# Reshaping a nanobody's interface with an SCP2 domain

The target was an SCP2 domain-containing protein from Actinomycetota, or possibly one domain of it. The site combined a largely hydrophobic helical patch with neighbouring strands, a short loop and a second helix.

Target sequence: MPQFLSPQWLTALNQAATQHPGLDDHQKPLTVGYRITDGPHWCIAFTPGAVQVLTDPTPDQDVWFITDRHTASQMAAGTLDPLAAIIDGSMTLGGDPRRLTENQAVADQLSSLLADVPQD

Starting nanobody (VHH): QVQLQESGGGLVQAGGSLRLSCAASGSSDFILLMGWYRQAPGKQRELVAHSFFDGSTKYADSVKGRFTISRDNAKNTVYLQMNSLKPEDTAVYYCNALGMWGGEEAKLYWGQGTQVTVSS

Backbone model:
């Protein structure tokens, strides 16, 4: 069982990503970045028909989240709301959030993927 | 240079009502949320209410049923109607906004605060 935020965890996240339909055929690619200041960096790339987890070097990101292991663990455990983390400064939102708010299918796939990632 | 300006605070008797307003300067590209927080002397700043871009709202348990948040998107203004006020509602009330102005990335902005004092 992969530890949260390990290389094996990222591989498992990518395996889970392949179960999602990605974008409709005419939509522009969209990349959501994740940067753990004391841990790994990755992004989730949505393209027509596919969702992939990518590591460095990554393409330009449309929207991204910057946080630390402690904050990420609290959110993964369900004890910290991501919006509360942004407001208190423990997580930073960057880029253009409209890329998510204007595409509910992407937001739903992202939420489902992050909620169902296997860990020990 | 986004500025948030609160107004409508003051002194009120317990059981009374106040309506707070907060206007954001400048022309916004997108506002993900606007909200109200409060801080009493010697205490941490706490959530009172949020209004999200999709019209949904969230309230602190201590104010549910007494306070109502609303927005005028044309004016970039958020309101807080405060009814059935109690002495424990005494605090400086801050508005905030998370959004994009002037073509810049999303940022969190805070107002300077307005005092609300509820006397018994």
């Amino acid at each position: 069982m992969p530890q949260f935020l390990s290389p094996q965890w990222l591989t498992a996240l990518n395996q889970a990503a392949t179960q999602h339909p990605g974008l409709d055929d005419h939509q522009k690619p969209l990349t959501v970045g994740y940067r753990i200041t004391d841990g790994p960096h990755w992004c989730i790339a949505f393209t027509p028909g596919a969702v992939q987890v990518l590591t460095d070097p990554t393409p330009d990101q449309d929207v991204w989240f910057i946080t630390d292991r402690h904050t990420a663990s609290q959110m993964a455990a369900g004890t910290l709301d991501p919006l509360a983390a942004i407001i208190d400064g423990s997580m930073t939102l960057g880029g253009d959030p409209r890329r998510l708010t204007e595409n509910q299918a992407v937001a739903d796939q992202l939420s489902s993927l992050l909620a169902d990632v296997p860990q020990d | 240079q986004v500025q948030l300006q609160e107004s409508g605070g003051g002194l009120v008797q317990a059981g009374g009502s106040l309506r707070l307003s907060c206007a954001a300067s400048g022309s916004s590209d997108f506002i993900l949320l606007m909200g109200w927080y409060r801080q009493a002397p010697g205490k941490q700043r706490e959530l009172v209410a949020h209004s999200f871009f999709d019209g949904s709202t969230k309230y602190a348990d201590s104010v549910k049923g007494r306070f109502t948040i609303s927005r005028d998107n044309a004016k970039n203004t958020v309101y807080l109607q405060m009814n059935s006020l109690k002495p424990e509602d005494t605090a400086v009330y801050y508005c905030n906004a998370l959004g994009m102005w002037g073509g810049e990335e999303a940022k969190l902005y805070w107002g300077q605060g307005t005092q609300v004092t509820v006397s018994s």

All structures and binding effects here came from computer prediction, not laboratory measurement. Numbering runs sequentially along each chain, without an antibody scheme, and residues are the binder's unless labelled as the target's.

Initially, Leu33, His50 and Phe52 gathered around target Leu83, while Tyr37, Leu108 and Trp110 met target Ile87. CDR3 ran past target Gly95. Each trial applied replacements to the best design so far, and only improvements were carried forward.

## The helices and the loop

Trial 1 was F30R+L32M+A106S+L108H. Phe30 had rested on target Pro97, Arg98 and Thr101, with Leu32 at the fringe. Ala106 had shared a backbone hydrogen bond with target Gly95, and Leu108 had touched target Ile87. With these replacements, predicted binding appeared greatly diminished. No reliable pose emerged, perhaps because two hydrophobic contact residues became polar.

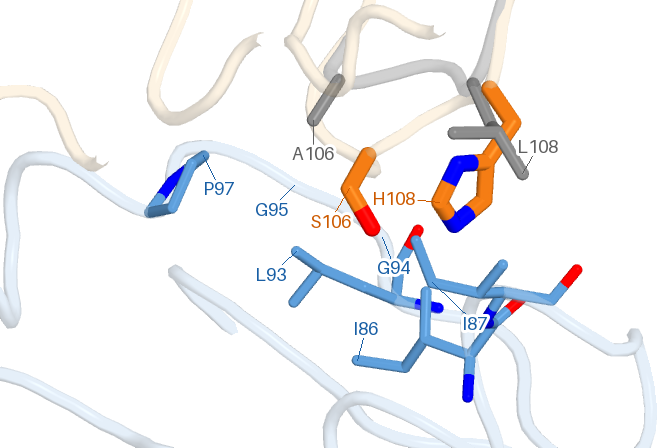
A106S+L108H overlaid on the earlier pose near target Ile87 and Gly95, with old side chains gray, new ones orange and target residues blue. Each close-up shows one of several predicted models, with close polar atoms joined by dashes; the text goes by what most predictions agree on, which may be fewer bonds.

Trial 2, H50Y+E105D+L108V, changed residues touching target Leu83 (His50), Trp64 and Gly95 (Glu105), and Ile87 (Leu108). In predicted binding it was superior to the starting design, and it was kept. Tyr50 met target Ile87, Asp105 retained the old partners, and Val108 reached both target Ile86 and Ile87. The compact valine may have fitted that patch better, though its effect was not isolated.

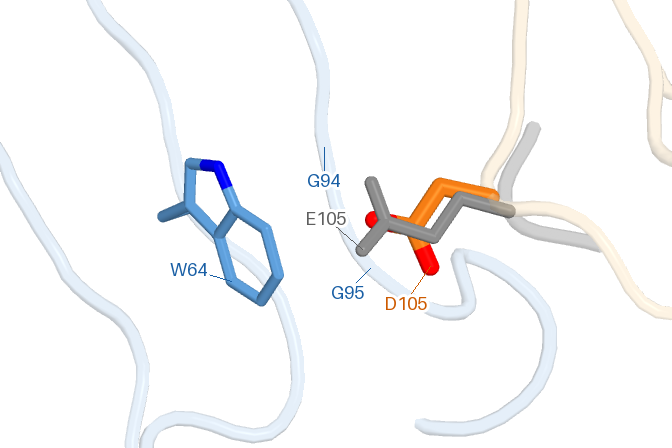
E105D beside target Trp64, Gly94 and Gly95.

Trial 3, F30V+L32V, shrank Phe30, which lay across target Pro97, Arg98 and Thr101, and Leu32, which grazed target Leu83 and Thr101. The result was a large predicted affinity loss. The binder could not be placed confidently, plausibly because valine lacked the ring's reach.

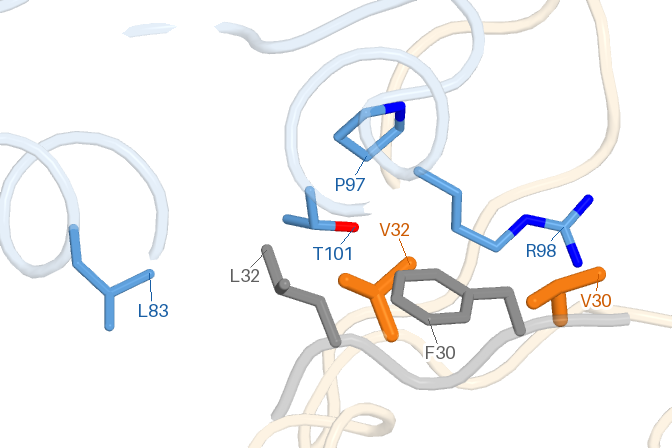
F30V+L32V near target Pro97, Arg98 and Thr101.

Trial 4 was D29L+F53I+L98I+A106E. Asp29 had brushed target Arg98, Phe53 had met target Thr101, Leu98 had covered target Ile86 and Leu93, and Ala106 had bonded to target Gly95. On this prediction, binding would be much weaker. The pose was uncertain, and a charged glutamate against nonpolar target Leu93 and Pro97 was one possible cause.

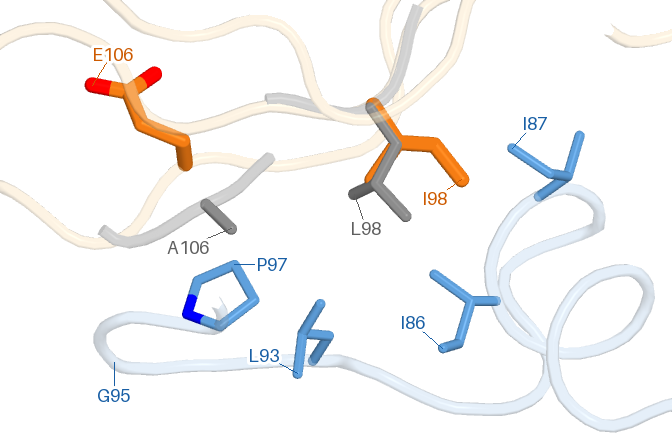
A106E+L98I overlaid on the earlier pose near target Ile86, Leu93 and Pro97.

Trial 5 was L32F+F53Y+E104M+A106G. Leu32 had made only glancing contacts and Glu104 no steady ones, while Phe53 had touched target Thr101 and Ala106 had bonded to target Gly95. The modelled change was affinity-enhancing and was carried forward.

The pose shifted. Phe32 settled against target Leu93, Pro97 and Thr101, Tyr53 met target Arg98, and Met100 traded target Asp96 for target Leu93 and Gly94. Met104 and Gly106 made backbone hydrogen bonds to target Gly95 and Leu93, respectively. Glycine's flexibility and small size may have helped CDR3 align with the strand.

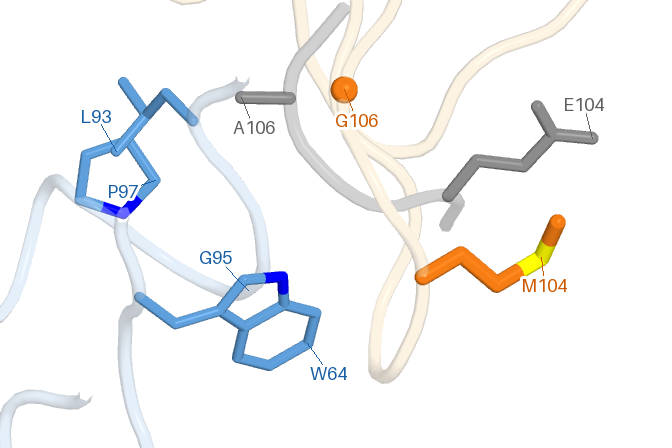
A106G+E104M beside target Leu93 and Gly95.

Trial 6, L33W+G106D, enlarged Leu33, which skimmed target Leu83 and Ile87, and Gly106, the backbone partner of target Leu93. Were the binder to take these on, a large loss of binding would be expected. No dependable pose remained, and crowding at either position could have been responsible.

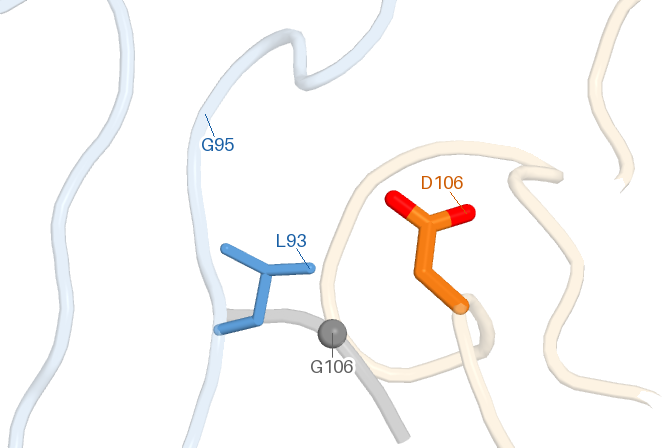
G106D beside target Leu93 and Gly95.

## CDR2 and the hydrophobic patch

Trial 7 was Y50H+K58I. Tyr50 had lain against target Leu83 and Ile87, and Lys58 had formed a salt bridge with target Asp81. With this pair, predicted binding appeared enhanced, and both were kept. His50 held the same partners, while Ile58 lost the salt bridge and only grazed target Leu83. These contacts did not explain the gain.

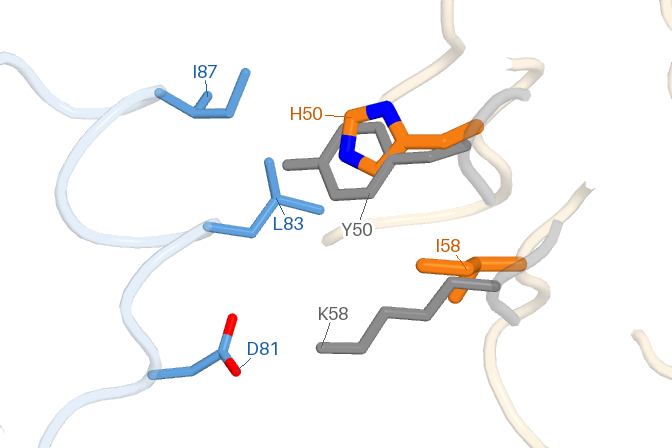
Y50H+K58I near target Asp81, Leu83 and Ile87.

Trial 8 was F32L+Y53F+D105E. Phe32 had covered target Leu93, Pro97 and Thr101. Tyr53 had by now formed hydrogen bonds to target Thr101 and Glu102, and Asp105 to target Trp64. In modelled binding, the variant was inferior to the best design so far. Leu32 retained only target Pro97 and those hydrogen bonds vanished, probably because Phe53 lacked a hydroxyl and the longer Glu105 lay against target Ile66 and Thr92.

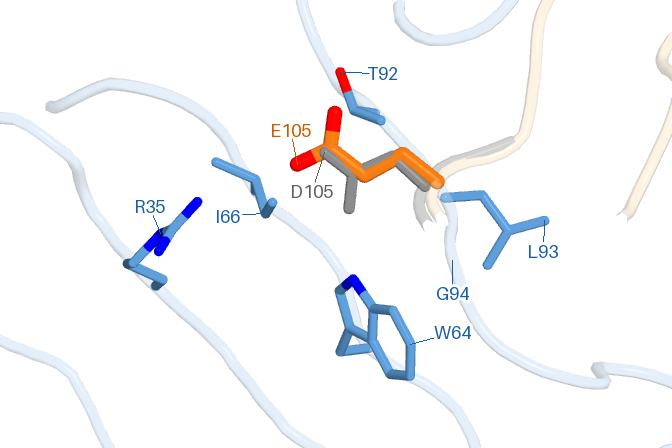
D105E among target Trp64, Ile66 and Thr92.

Trial 9, I58K+V108L, replaced Ile58, loosely beside target Leu83, and Val108, resting on target Ile86. Predicted affinity fell sharply, with no trustworthy pose. Both incoming residues had been tolerated in the starting design, so the shifted pose may have left less room for leucine.

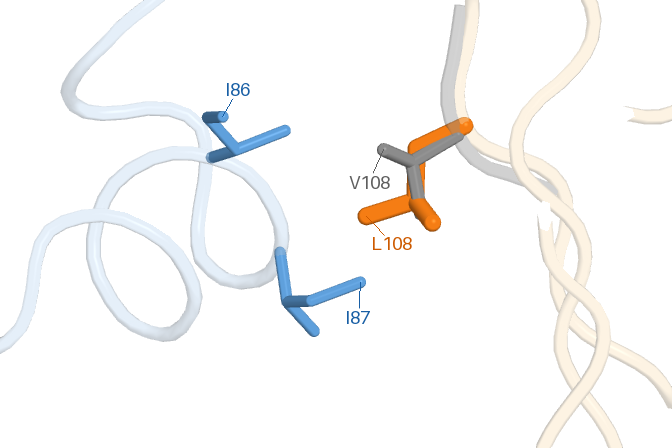
V108L overlaid on the earlier pose near target Ile86 and Ile87.

## CDR3 along the strands

Trial 10 was F32Y+G103D+G106D+V108L. Phe32 had sat on target Leu93, Pro97 and Thr101, Gly103 near target Trp64, Gly106 along target Leu93, and Val108 on target Ile86. On this prediction, binding would be far weaker. No clear pose formed, possibly because a hydroxyl and a carboxylate entered closely packed positions.

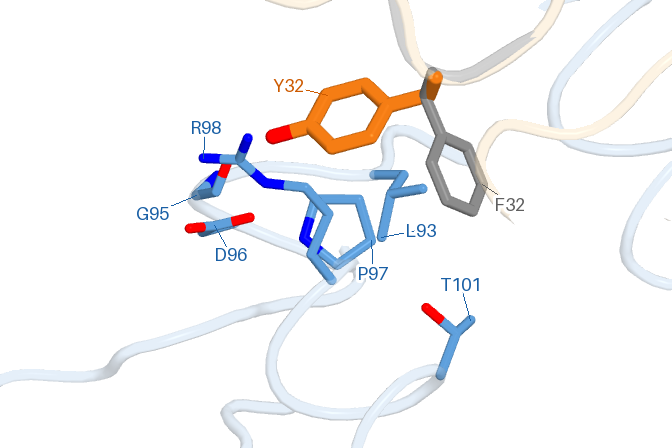
F32Y overlaid on the earlier pose near target Leu93, Pro97 and Thr101.

Trial 11, D105K+G106I, altered the hydrogen-bond partners of target Trp64 and Leu93. The computed change was strongly affinity-reducing and left the pose unresolved. Lysine's side chain cannot accept tryptophan's hydrogen bond, and isoleucine may have obstructed backbone pairing.

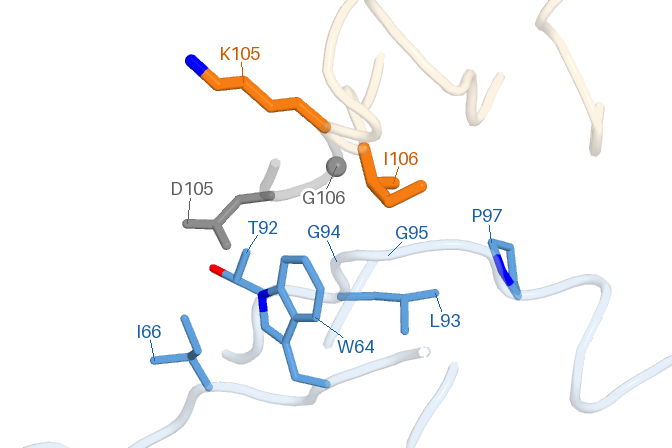
G106I+D105K beside target Trp64, Thr92 and Leu93.

Trial 12 was Y53N+W101T+G103W+V108S. Tyr53 had bonded to target Thr101 and Glu102, Trp101 and Gly103 had brushed target Gly95 and Trp64 respectively, and Val108 had met target Ile86. Adopting these would bring a severe predicted loss of binding. With no reliable pose, lost reach at 53 and lost hydrophobic contact at 108 were only candidate causes.

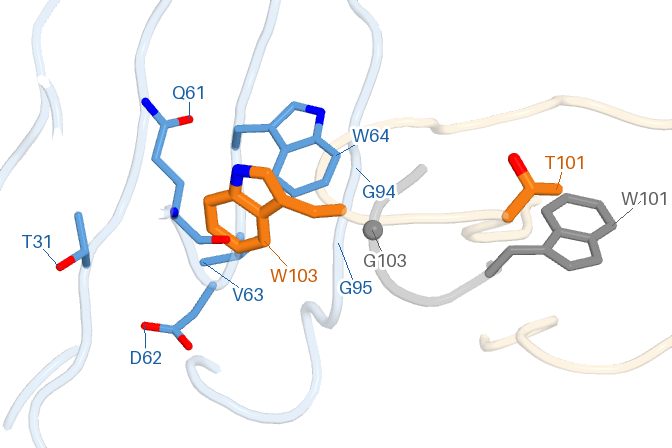
G103W+W101T overlaid on the earlier pose near target Trp64 and Gly95.

## CDR1 and CDR3 around the target loop

Trial 13, F30Y+G99V, changed Phe30, which lay over target Asp96, Pro97 and Arg98, and Gly99, which had no lasting target contact. Predicted binding appeared enhanced, and the pair was retained. Tyr30 kept the ring contacts and added a hydrogen bond to target Asp96. Leu98 gained target Ile86, while Phe32 lost target Leu93. Val99 made no steady contact but may have stiffened CDR3.

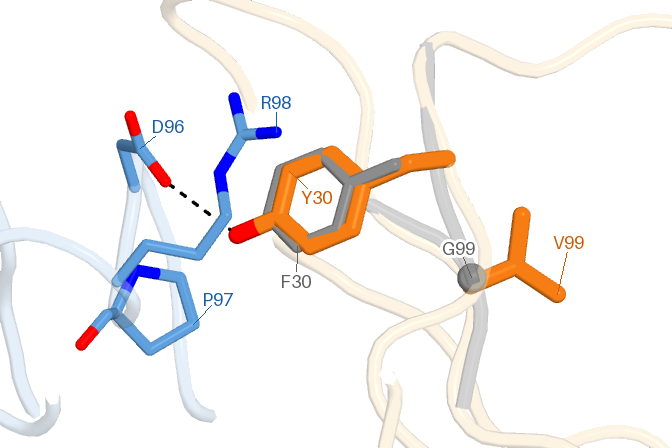
F30Y+G99V with target Asp96, Pro97 and Arg98.

Trial 14 was Y30H+F32L+D105L. Tyr30 had bonded to target Asp96, Phe32 had covered target Pro97 and Thr101, and Asp105 had bonded to target Trp64. Predicted binding was far inferior to that of the best design so far, and placement was uncertain. Smaller CDR1 side chains and the missing acceptor at 105 could both have contributed.

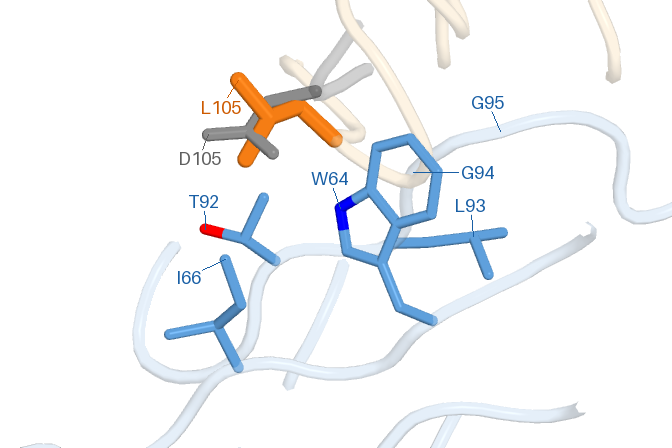
D105L overlaid on the earlier pose near target Trp64 and Thr92.

Trial 15, H50K+L98R+G103V, replaced His50 on target Ile87, Leu98 on target Ile86, and Gly103 near target Trp64. A large predicted affinity loss followed, without a credible pose. Burying positive charges against two isoleucines was a likely penalty.

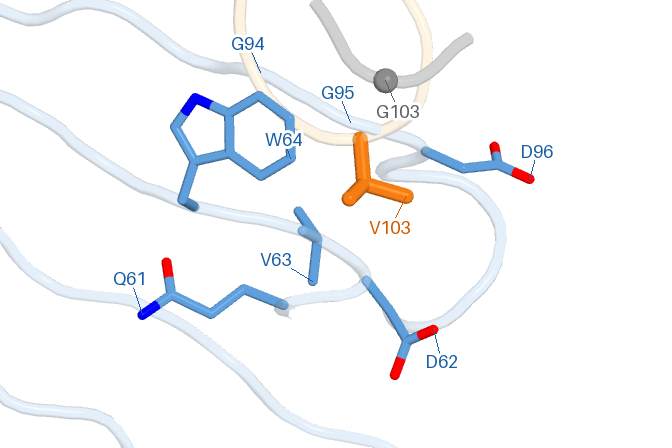
G103V overlaid on the earlier pose near target Asp62 and Trp64.

Trial 16, Y30F+G103D, changed the tyrosine bonded to target Asp96 and the glycine skimming target Trp64. On this prediction, binding would be about the same, so neither was kept. Phe30 retained only target Arg98, and Asp103 stayed peripheral. The hydroxyl therefore seemed dispensable, which cautioned against crediting it alone for trial 13.

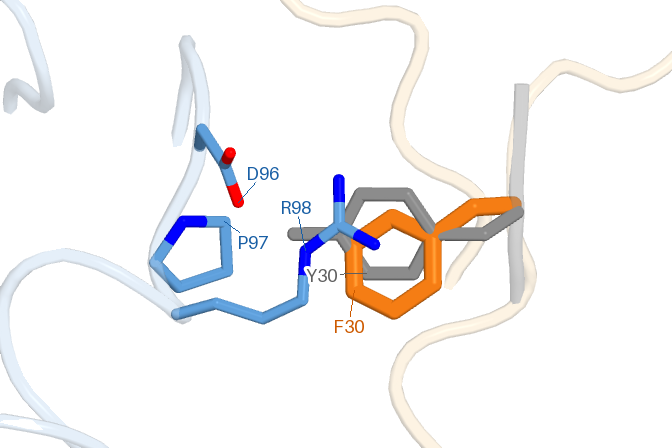
Y30F beside target Asp96, Pro97 and Arg98.

Trial 17 was Y30L+Y53F+G106A+V108L. Hydrogen bonds had linked Tyr30 to target Asp96, Tyr53 to target Thr101 and Glu102, and Gly106 to target Leu93. Val108 had touched target Ile86 and Ile87. The modelled change was strongly affinity-reducing, with no settled pose. Three replacements restored starting residues, which may no longer have suited the interface, and the fourth removed a ring.

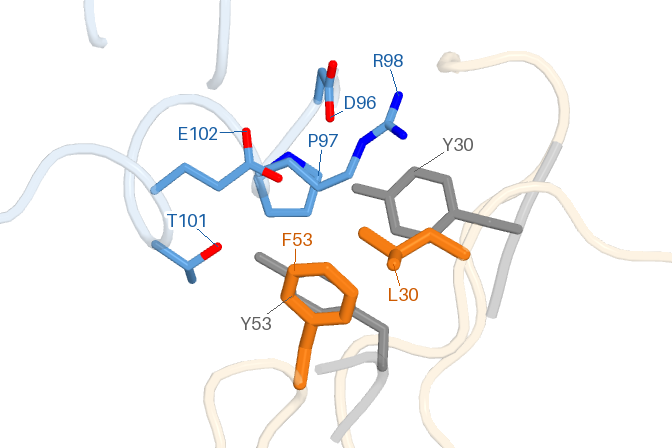
Y53F+Y30L near target Asp96, Arg98, Thr101 and Glu102.

Trial 18 was Y30F+L33S+D105F+V108L. Tyr30 and Asp105 had bonded to target Asp96 and Trp64, Leu33 had met target Leu83, and Val108 target Ile86 and Ile87. Taking these on would be expected to weaken binding greatly. No convincing pose emerged, and since Y30F had been tolerated in trial 16, the other three were likelier causes.

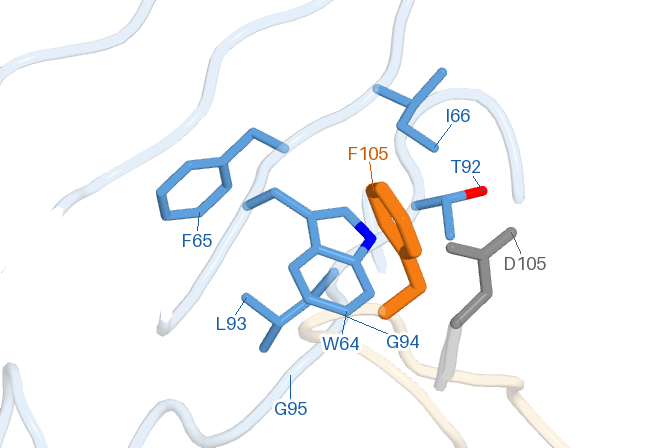
D105F overlaid on the earlier pose near target Trp64, Ile66 and Thr92.

Trial 19, F52S+D105E+G106T, replaced Phe52 on target Leu83 and the hydrogen-bond partners of target Trp64 and Leu93. Predicted binding appeared greatly diminished. Thr106 kept the backbone bond and even added contacts with target Leu93. However, Ser52 disengaged, Glu105 lost the bond to target Trp64, and Tyr30, Phe32 and His50 also shed contacts. Those losses presumably outweighed the local gain.

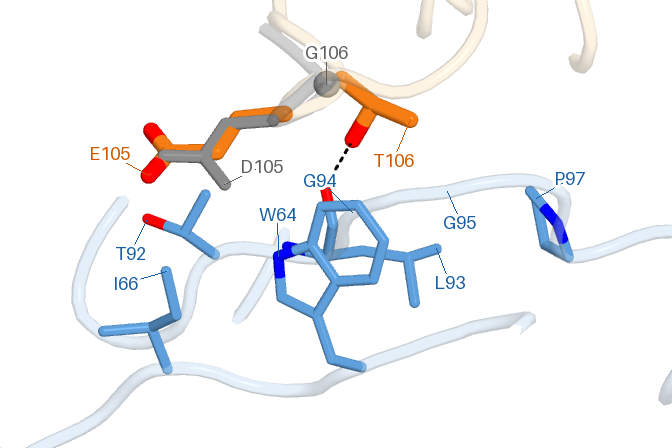
D105E+G106T beside target Trp64, Ile66, Thr92 and Leu93.

## The whole interface

The best design overall came from trial 13. It carried F30Y+L32F+F53Y+K58I+G99V+E104M+E105D+A106G+L108V, had a confidently modelled interface, and was predicted to bind far better than the start.

Final sequence: QVQLQESGGGLVQAGGSLRLSCAASGSSDYIFLMGWYRQAPGKQRELVAHSFYDGSTIYADSVKGRFTISRDNAKNTVYLQMNSLKPEDTAVYYCNALVMWGGMDGKVYWGQGTQVTVSS

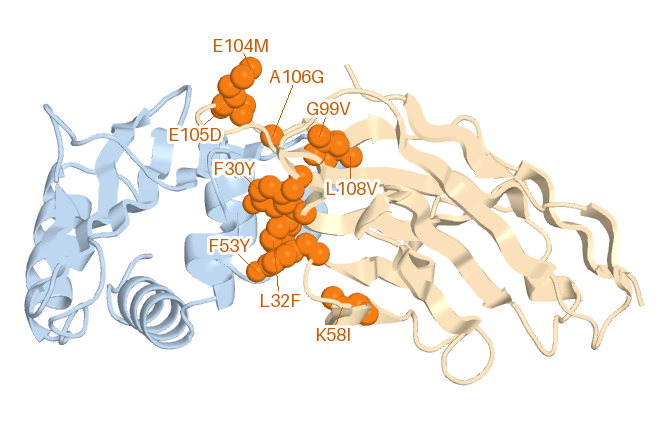
The final complex, with the target pale blue, the binder pale orange and side chains that differ from the start as orange spheres.

Because replacements always came in groups, single-position preferences remained inferences. The predictions favored uncharged, mostly hydrophobic cover for target Leu83, Ile86 and Ile87, supplied by Leu33, Tyr37, His50, Phe52, Leu98, a compact Val108 and Trp110. Around target Pro97 they favored aromatic rings: Tyr or Phe at 30, Phe at 32, and Tyr at 53 to bond with target Thr101 and Glu102. Along the strands they favored backbone pairing through Met104 and Gly106, nonpolar contact from Met100, and a short acceptor, Asp105, for target Trp64. They argued against charges on the hydrophobic patch, shrinking the aromatic side chains, and adding bulk at 105, 106 or 108.